The target was the bacterial mRNA interferase HigB: MRIVTHKRIQEFVKKHADAELPLRFRYSTTSKKEWNSLNDIKKDFNSVDYVGNHRFVFSIKGNNYRLIAIISFNAKKVYIRFIGTHAEYDEIQDIQNI

The starting nanobody, numbered sequentially along its chain, was: QWQLVESGGGLVQAGGSLRLSCTASGFSITRALFGWYRQTAGNEREWVAFINDAGDTDYADSVKGRFTISRDNAKNTVYLQMNSLKPEDTAVYYCAAALYYGGRDYDYWGQGTPVTVSS

In silico complex, binder last:
Amino acid sequence: MRIVTHKRIQEFVKKHADAELPLRFRYSTTSKKEWNSLNDIKKDFNSVDYVGNHRFVFSIKGNNYRLIAIISFNAKKVYIRFIGTHAEYDEIQDIQNI
Amino acid sequence: QWQLVESGGGLVQAGGSLRLSCTASGFSITRALFGWYRQTAGNEREWVAFINDAGDTDYADSVKGRFTISRDNAKNTVYLQMNSLKPEDTAVYYCAAALYYGGRDYDYWGQGTPVTVSS
Repeated sequence: MRIVTHKRIQEFVKKHADAELPLRFRYSTTSKKEWNSLNDIKKDFNSVDYVGNHRFVFSIKGNNYRLIAIISFNAKKVYIRFIGTHAEYDEIQDIQNI
Repeated sequence: QWQLVESGGGLVQAGGSLRLSCTASGFSITRALFGWYRQTAGNEREWVAFINDAGDTDYADSVKGRFTISRDNAKNTVYLQMNSLKPEDTAVYYCAAALYYGGRDYDYWGQGTPVTVSS
């Protein structure tokens, strides 16, 4: 998969240094994979949920962080829309349009 | 218990070289991404280098061309070769590992190894 919005990871890590290694690992793994479905994603990261409108929610460091990505299986692209704490994630209104 | 142990730190003159080692116990490094970090007193830890499970590497701009990260999966060990050392490289160096297991991210940190570069 090609990760189009890598800058969001870099900005988040400046505030949350403990997320840098886990997110780097996820970036590295995702860049080597070609996902065709949610089931393919779950083979690599089983703590993932589909929340509609092409949006997938990843749990990062257990309950510490959430990442929302738009994933295009046809284009083999991942667009990072949100990275935040669990509390920030719970405040999201209209997750399908974030 | 999963542990990382750094070694190879010490006192070295500017322009010199040092090789740090990080040995994992309790887990295989084969599927892990590793990083080296450094910290000076009163400052936050600074990223230095990464190496993934495929051997792809990345470096901070301040160390590019001078430092080399490598891995030896058979020895369960990661290395940081530090060449052309400068007084600004003086820090405590930490090894760290990241992996995904049982639906969770894990990261592990060593105790640190001090490096002093004298002019």

Every structure and binding outcome described here was computed, and none was measured.

In the first round, the substitution Tyr100→Arg in the nanobody's CDR3 caused a large decrease in predicted affinity. The tyrosine had rested against Phe25, Arg26 and Phe45 of HigB, with hydrogen bonds to Asn46 and to the backbone of Asn46 and Ser47. With arginine, the complex could not be modelled reliably. Losing the ring and placing a positive charge near the target's Arg26 were both plausible causes.

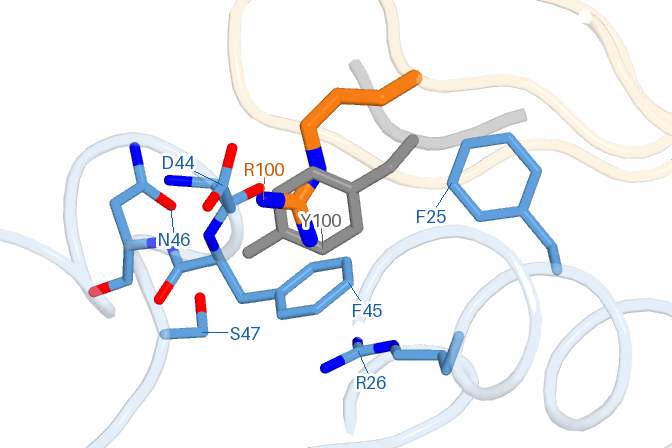
Tyr100→Arg laid onto the baseline pose near HigB Phe25, Arg26 and Phe45, with the old side chain gray, the new one orange and target residues blue. These views use one predicted model apiece and draw its polar contacts as dashes; the description keeps to bonds found in a majority of the models.

Ala98→Trp, also in CDR3, lowered predicted affinity sharply. The alanine's methyl group had sat against Leu21 of HigB, and the variant had no dependable binding mode. There was probably too little room at this close contact for an indole ring.

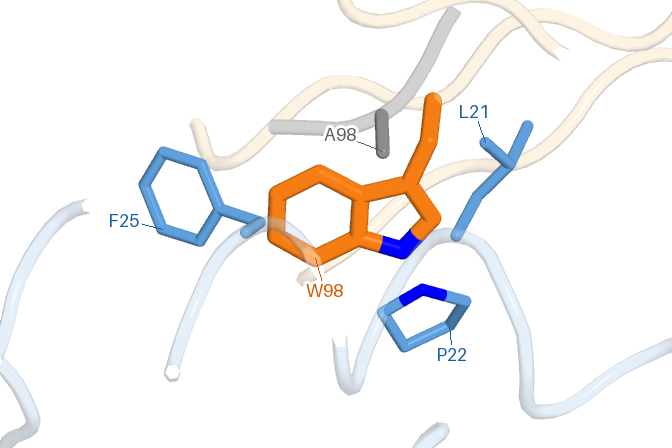
Ala98→Trp beside HigB Leu21, Pro22 and Phe25.

The next round combined Leu33→Trp and Gly35→Ala in CDR1, and predicted affinity fell far below the baseline. Leu33 had lain against the target's Arg24 and Phe25, while Gly35 had only grazed its Leu21. Both substitutions added bulk facing the same helix and may have crowded it, but the variant's placement was uncertain and their effects could not be separated.

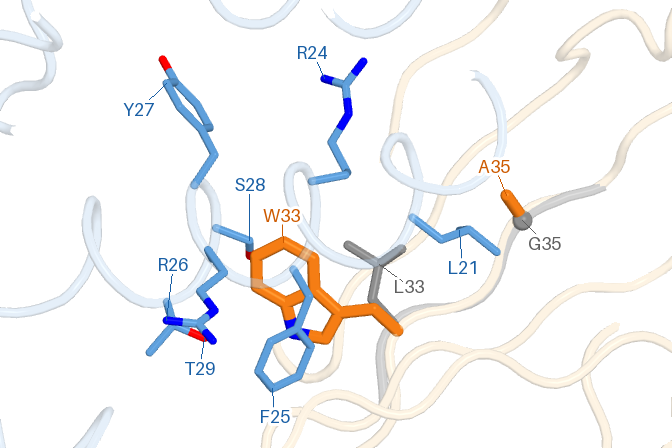
Leu33→Trp and Gly35→Ala laid onto the baseline pose near HigB Leu21, Arg24 and Phe25.

Pairing Gly35→Ala with Asp105→Phe in CDR3 produced a large decrease in predicted affinity. Asp105 had formed a salt bridge with HigB Arg26, hydrogen-bonded to the backbone of Lys61 and lain against Pro22 and Lys61. Phenylalanine could supply neither polar interaction, which may explain why no convincing complex emerged, although the change at position 35 could also have contributed.

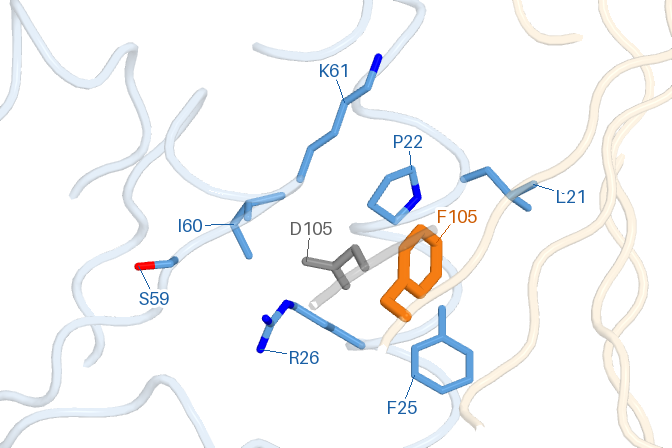
Asp105→Phe near HigB Pro22, Arg26 and Lys61.

With Ala54→Glu in CDR2, predicted affinity was essentially unchanged. The alanine had only brushed the target's Lys32, whereas glutamate lay against it without forming a salt bridge. Elsewhere, the nanobody's Asp107 gained contact with HigB Pro22. These additions apparently counted for little, and the starting design remained the baseline.

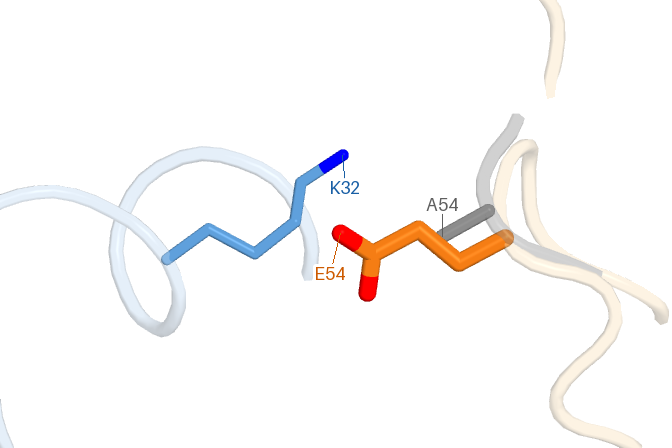
Ala54→Glu beside HigB Lys32.

Ala98→Gly and Tyr100→Glu, made together, greatly decreased predicted affinity. One removed the methyl group that met HigB Leu21, and the other put a carboxylate where a ring had covered the target's Phe25 and Phe45. No reliable complex was obtained, so the loss of nonpolar packing was only a likely explanation for the pair.

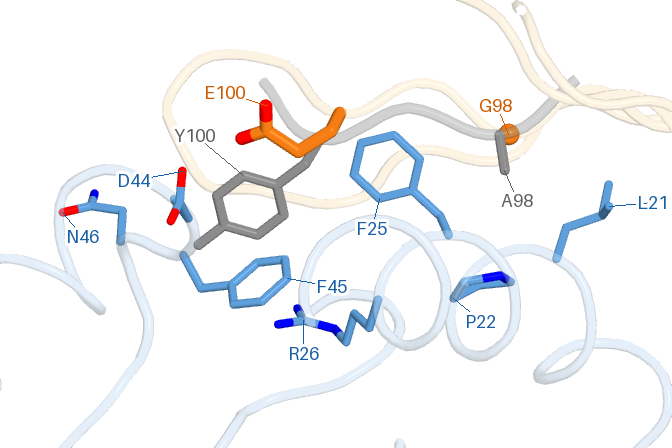
Ala98→Gly and Tyr100→Glu near HigB Leu21, Phe25, Arg26 and Phe45.

When Gly35→Ile was combined with Tyr100→His, predicted affinity dropped steeply. Isoleucine introduced a branched side chain close to the target's Leu21, and histidine offered a smaller, more polar ring that probably could not span the tyrosine's contacts. The nanobody could not be placed with confidence, and either substitution might have been responsible.

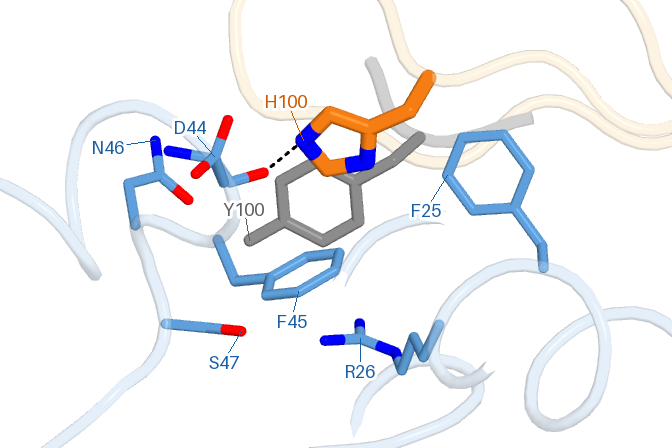
Tyr100→His near HigB Phe25, Phe45, Asn46 and Ser47.

Asp53→Met in CDR2 increased predicted affinity, and the variant became the baseline. The aspartate had formed a salt bridge with HigB Lys32, while methionine instead lay along Phe25, Ser28 and Thr29 of the target helix. The nanobody's Asp56 took over the pairing with Lys32, although its Asn52 lost a hydrogen bond to Ser28. The flexible nonpolar side chain thus seemed to cover more of the helix without leaving the lysine unpaired.

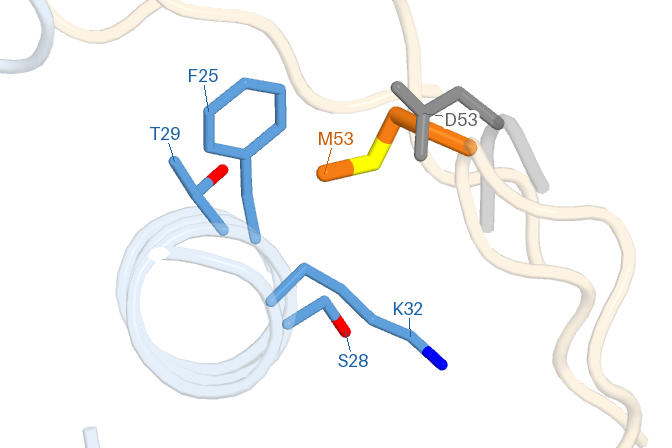
Asp53→Met beside HigB Phe25, Ser28, Thr29 and Lys32.

On this background, Tyr100→Trp led to a large decrease in predicted affinity. No trustworthy arrangement of the two proteins was found, even though the side chain remained aromatic. Tryptophan is bulkier and lacks the hydroxyl group, so it probably could not both fit against the target's Phe25 and Phe45 and preserve the hydrogen bonding around Asn46.

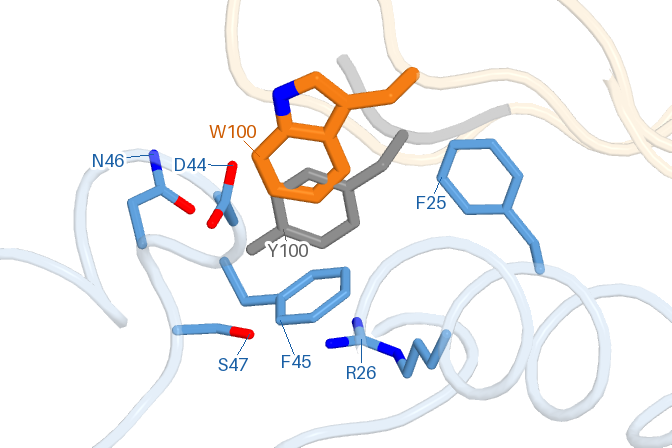
Tyr100→Trp near HigB Phe25, Arg26, Phe45 and Asn46.

Phe50→Glu in CDR2 and Leu99→Arg in CDR3 together reduced predicted affinity severely. Phe50 had covered Glu20, Leu21 and Arg24 of HigB, whereas Leu99 had made only glancing contact with Phe25. Replacing the ring with an acid near the target's Glu20 may have been costly, but the variant gave no dependable structure and a role for the arginine could not be excluded.

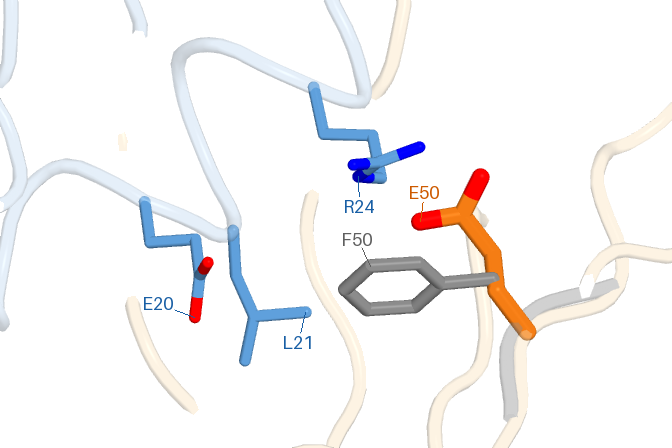
Phe50→Glu laid onto the baseline pose beside HigB Glu20, Leu21 and Arg24.

After Asn52→Ser in CDR2, predicted affinity was far lower than at baseline. The asparagine had scarcely reached HigB Ser28, and the shorter serine lay against Phe25 instead. In CDR3, the backbone of Gly103 lost its hydrogen bond to the target's Ser47. These changes suggested a shift in how the nanobody sat, but did not readily explain so large a decrease.

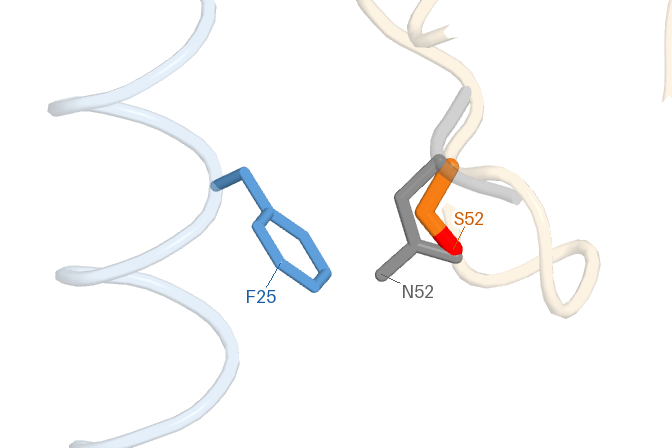
Asn52→Ser beside HigB Phe25, with the earlier nanobody laid onto the new pose.

Tyr100→Leu brought a steep decrease in predicted affinity. Leucine still met the target's Phe25 and Phe45, but gave up the contact with Arg26 and the hydrogen bonds to Asn46 and Ser47. The bond from the nanobody's Gly103 to Ser47 also disappeared. Nonpolar contact alone therefore appeared insufficient at a position that faced both aromatic side chains and a polar loop.

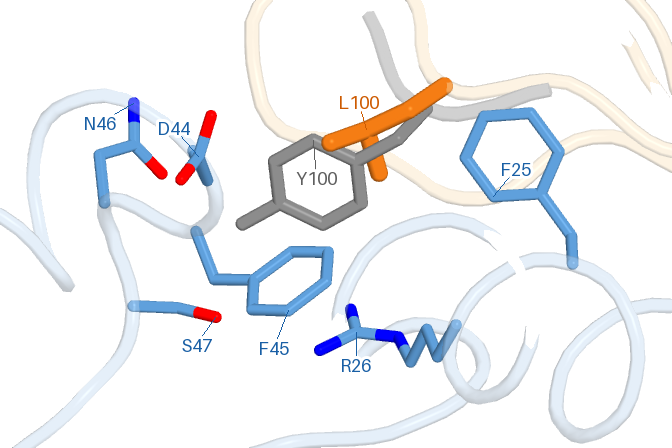
Tyr100→Leu near HigB Phe25, Phe45, Asn46 and Ser47.

Asn52→Asp raised predicted affinity and was carried forward with Met53. Where asparagine had only skimmed HigB Ser28, aspartate settled against it and formed a salt bridge with Lys32. The nanobody's Ala54 also came to rest on that lysine. Because the two side chains are nearly the same size, the gain most likely came from placing a negative charge within reach of Lys32.

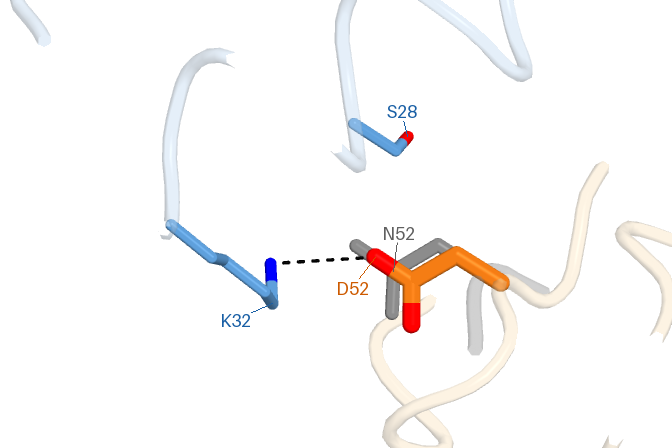
Asn52→Asp beside HigB Ser28 and Lys32.

The following round joined Asp52→His with Gly103→Asn, and predicted affinity decreased greatly. Histidine hydrogen-bonded to the target's Ser28 but lost the salt bridge with Lys32. At position 103, the backbone bond to HigB Ser47 gave way to packing and a hydrogen bond with Asn46. Elsewhere, the nanobody's Asp107 gained contact with Leu21 and Pro22, its Phe50 left Glu20, and its Asp58 no longer paired with Arg24. The new interactions apparently did not offset the losses, though neither substitution was tested alone.

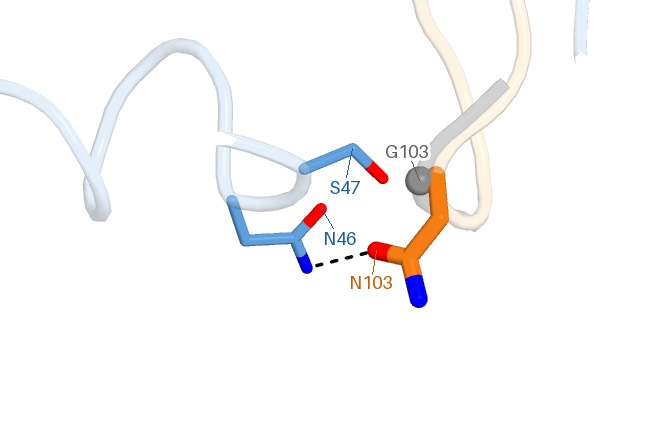
Gly103→Asn beside HigB Asn46 and Ser47.

With Asp105→Tyr, predicted affinity fell sharply. The ring lay against HigB Pro22 and Phe25, but the salt bridge to Arg26 and the backbone hydrogen bond to Lys61 were gone. The nanobody's Tyr100 also lost its hold on Arg26 and Ser47, while its Trp47 and Asp107 gained contacts with Glu20 and Leu21, respectively. As with phenylalanine earlier, an aromatic ring seemed a poor replacement for a small acid between basic target residues.

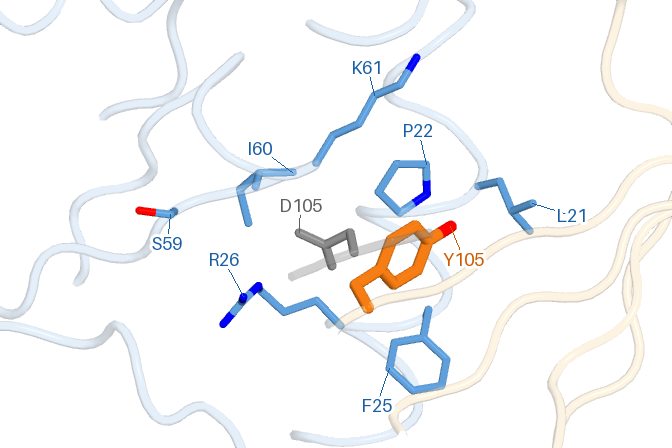
Asp105→Tyr near HigB Pro22, Phe25, Arg26 and Lys61.

Asp58→Ile in CDR2 and Tyr106→Leu in CDR3 together increased predicted affinity, and both were retained. Asp58 had formed a salt bridge with HigB Arg24, which isoleucine only grazed, and position 106 had no persistent target contact before or after. The nanobody also lost the contact from Phe50 to Glu20 and the hydrogen bond from Gly103 to Ser47. The contacts did not explain the increase, and it could not be assigned to either substitution.

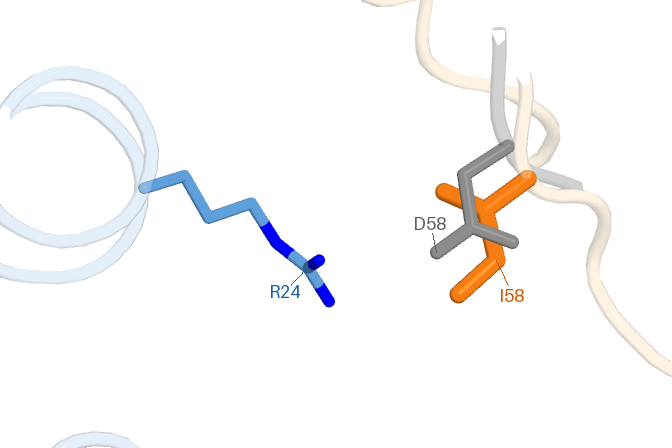
Asp58→Ile beside HigB Arg24.

The best design overall carried Asn52→Asp, Asp53→Met, Asp58→Ile and Tyr106→Leu. Its interface was modelled with confidence, and its predicted affinity was far above that of the starting nanobody. Its sequence was: QWQLVESGGGLVQAGGSLRLSCTASGFSITRALFGWYRQTAGNEREWVAFIDMAGDTIYADSVKGRFTISRDNAKNTVYLQMNSLKPEDTAVYYCAAALYYGGRDLDYWGQGTPVTVSS

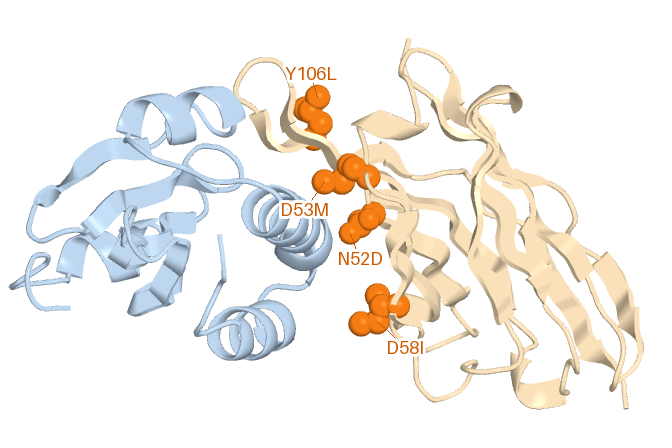
The final complex, with HigB pale blue, the nanobody pale orange and the side chains that differ from the start as orange spheres.

Taken together, the predictions favored a binder that covered the HigB helix from Glu20 to Lys32 with closely fitted, mostly nonpolar side chains. On the nanobody, Leu33 and Phe50 met the target's Arg24 and its neighbors, a small Ala98 and the framework residues Tyr37 and Trp109 surrounded Leu21, and Tyr37 also hydrogen-bonded to Glu20. A flexible Met53 extended this surface over Phe25, Ser28 and Thr29. At position 100, tyrosine was preferred to every alternative tried, probably because it combined aromatic packing with hydrogen bonds to the target's Asn46. Acidic side chains were favored at particular sites, with Asp105 facing Arg26 and Asp52 joining Asp56 at Lys32, whereas the salt bridges from positions 53 and 58 proved dispensable.

The predictions disfavored replacing Tyr100, placing a bulky residue at position 98, exchanging Asp105 for an aromatic ring and shortening position 52 to serine. Larger residues at positions 33 and 35 and charged residues at positions 50 and 99 also fared poorly, although that evidence came only from paired substitutions.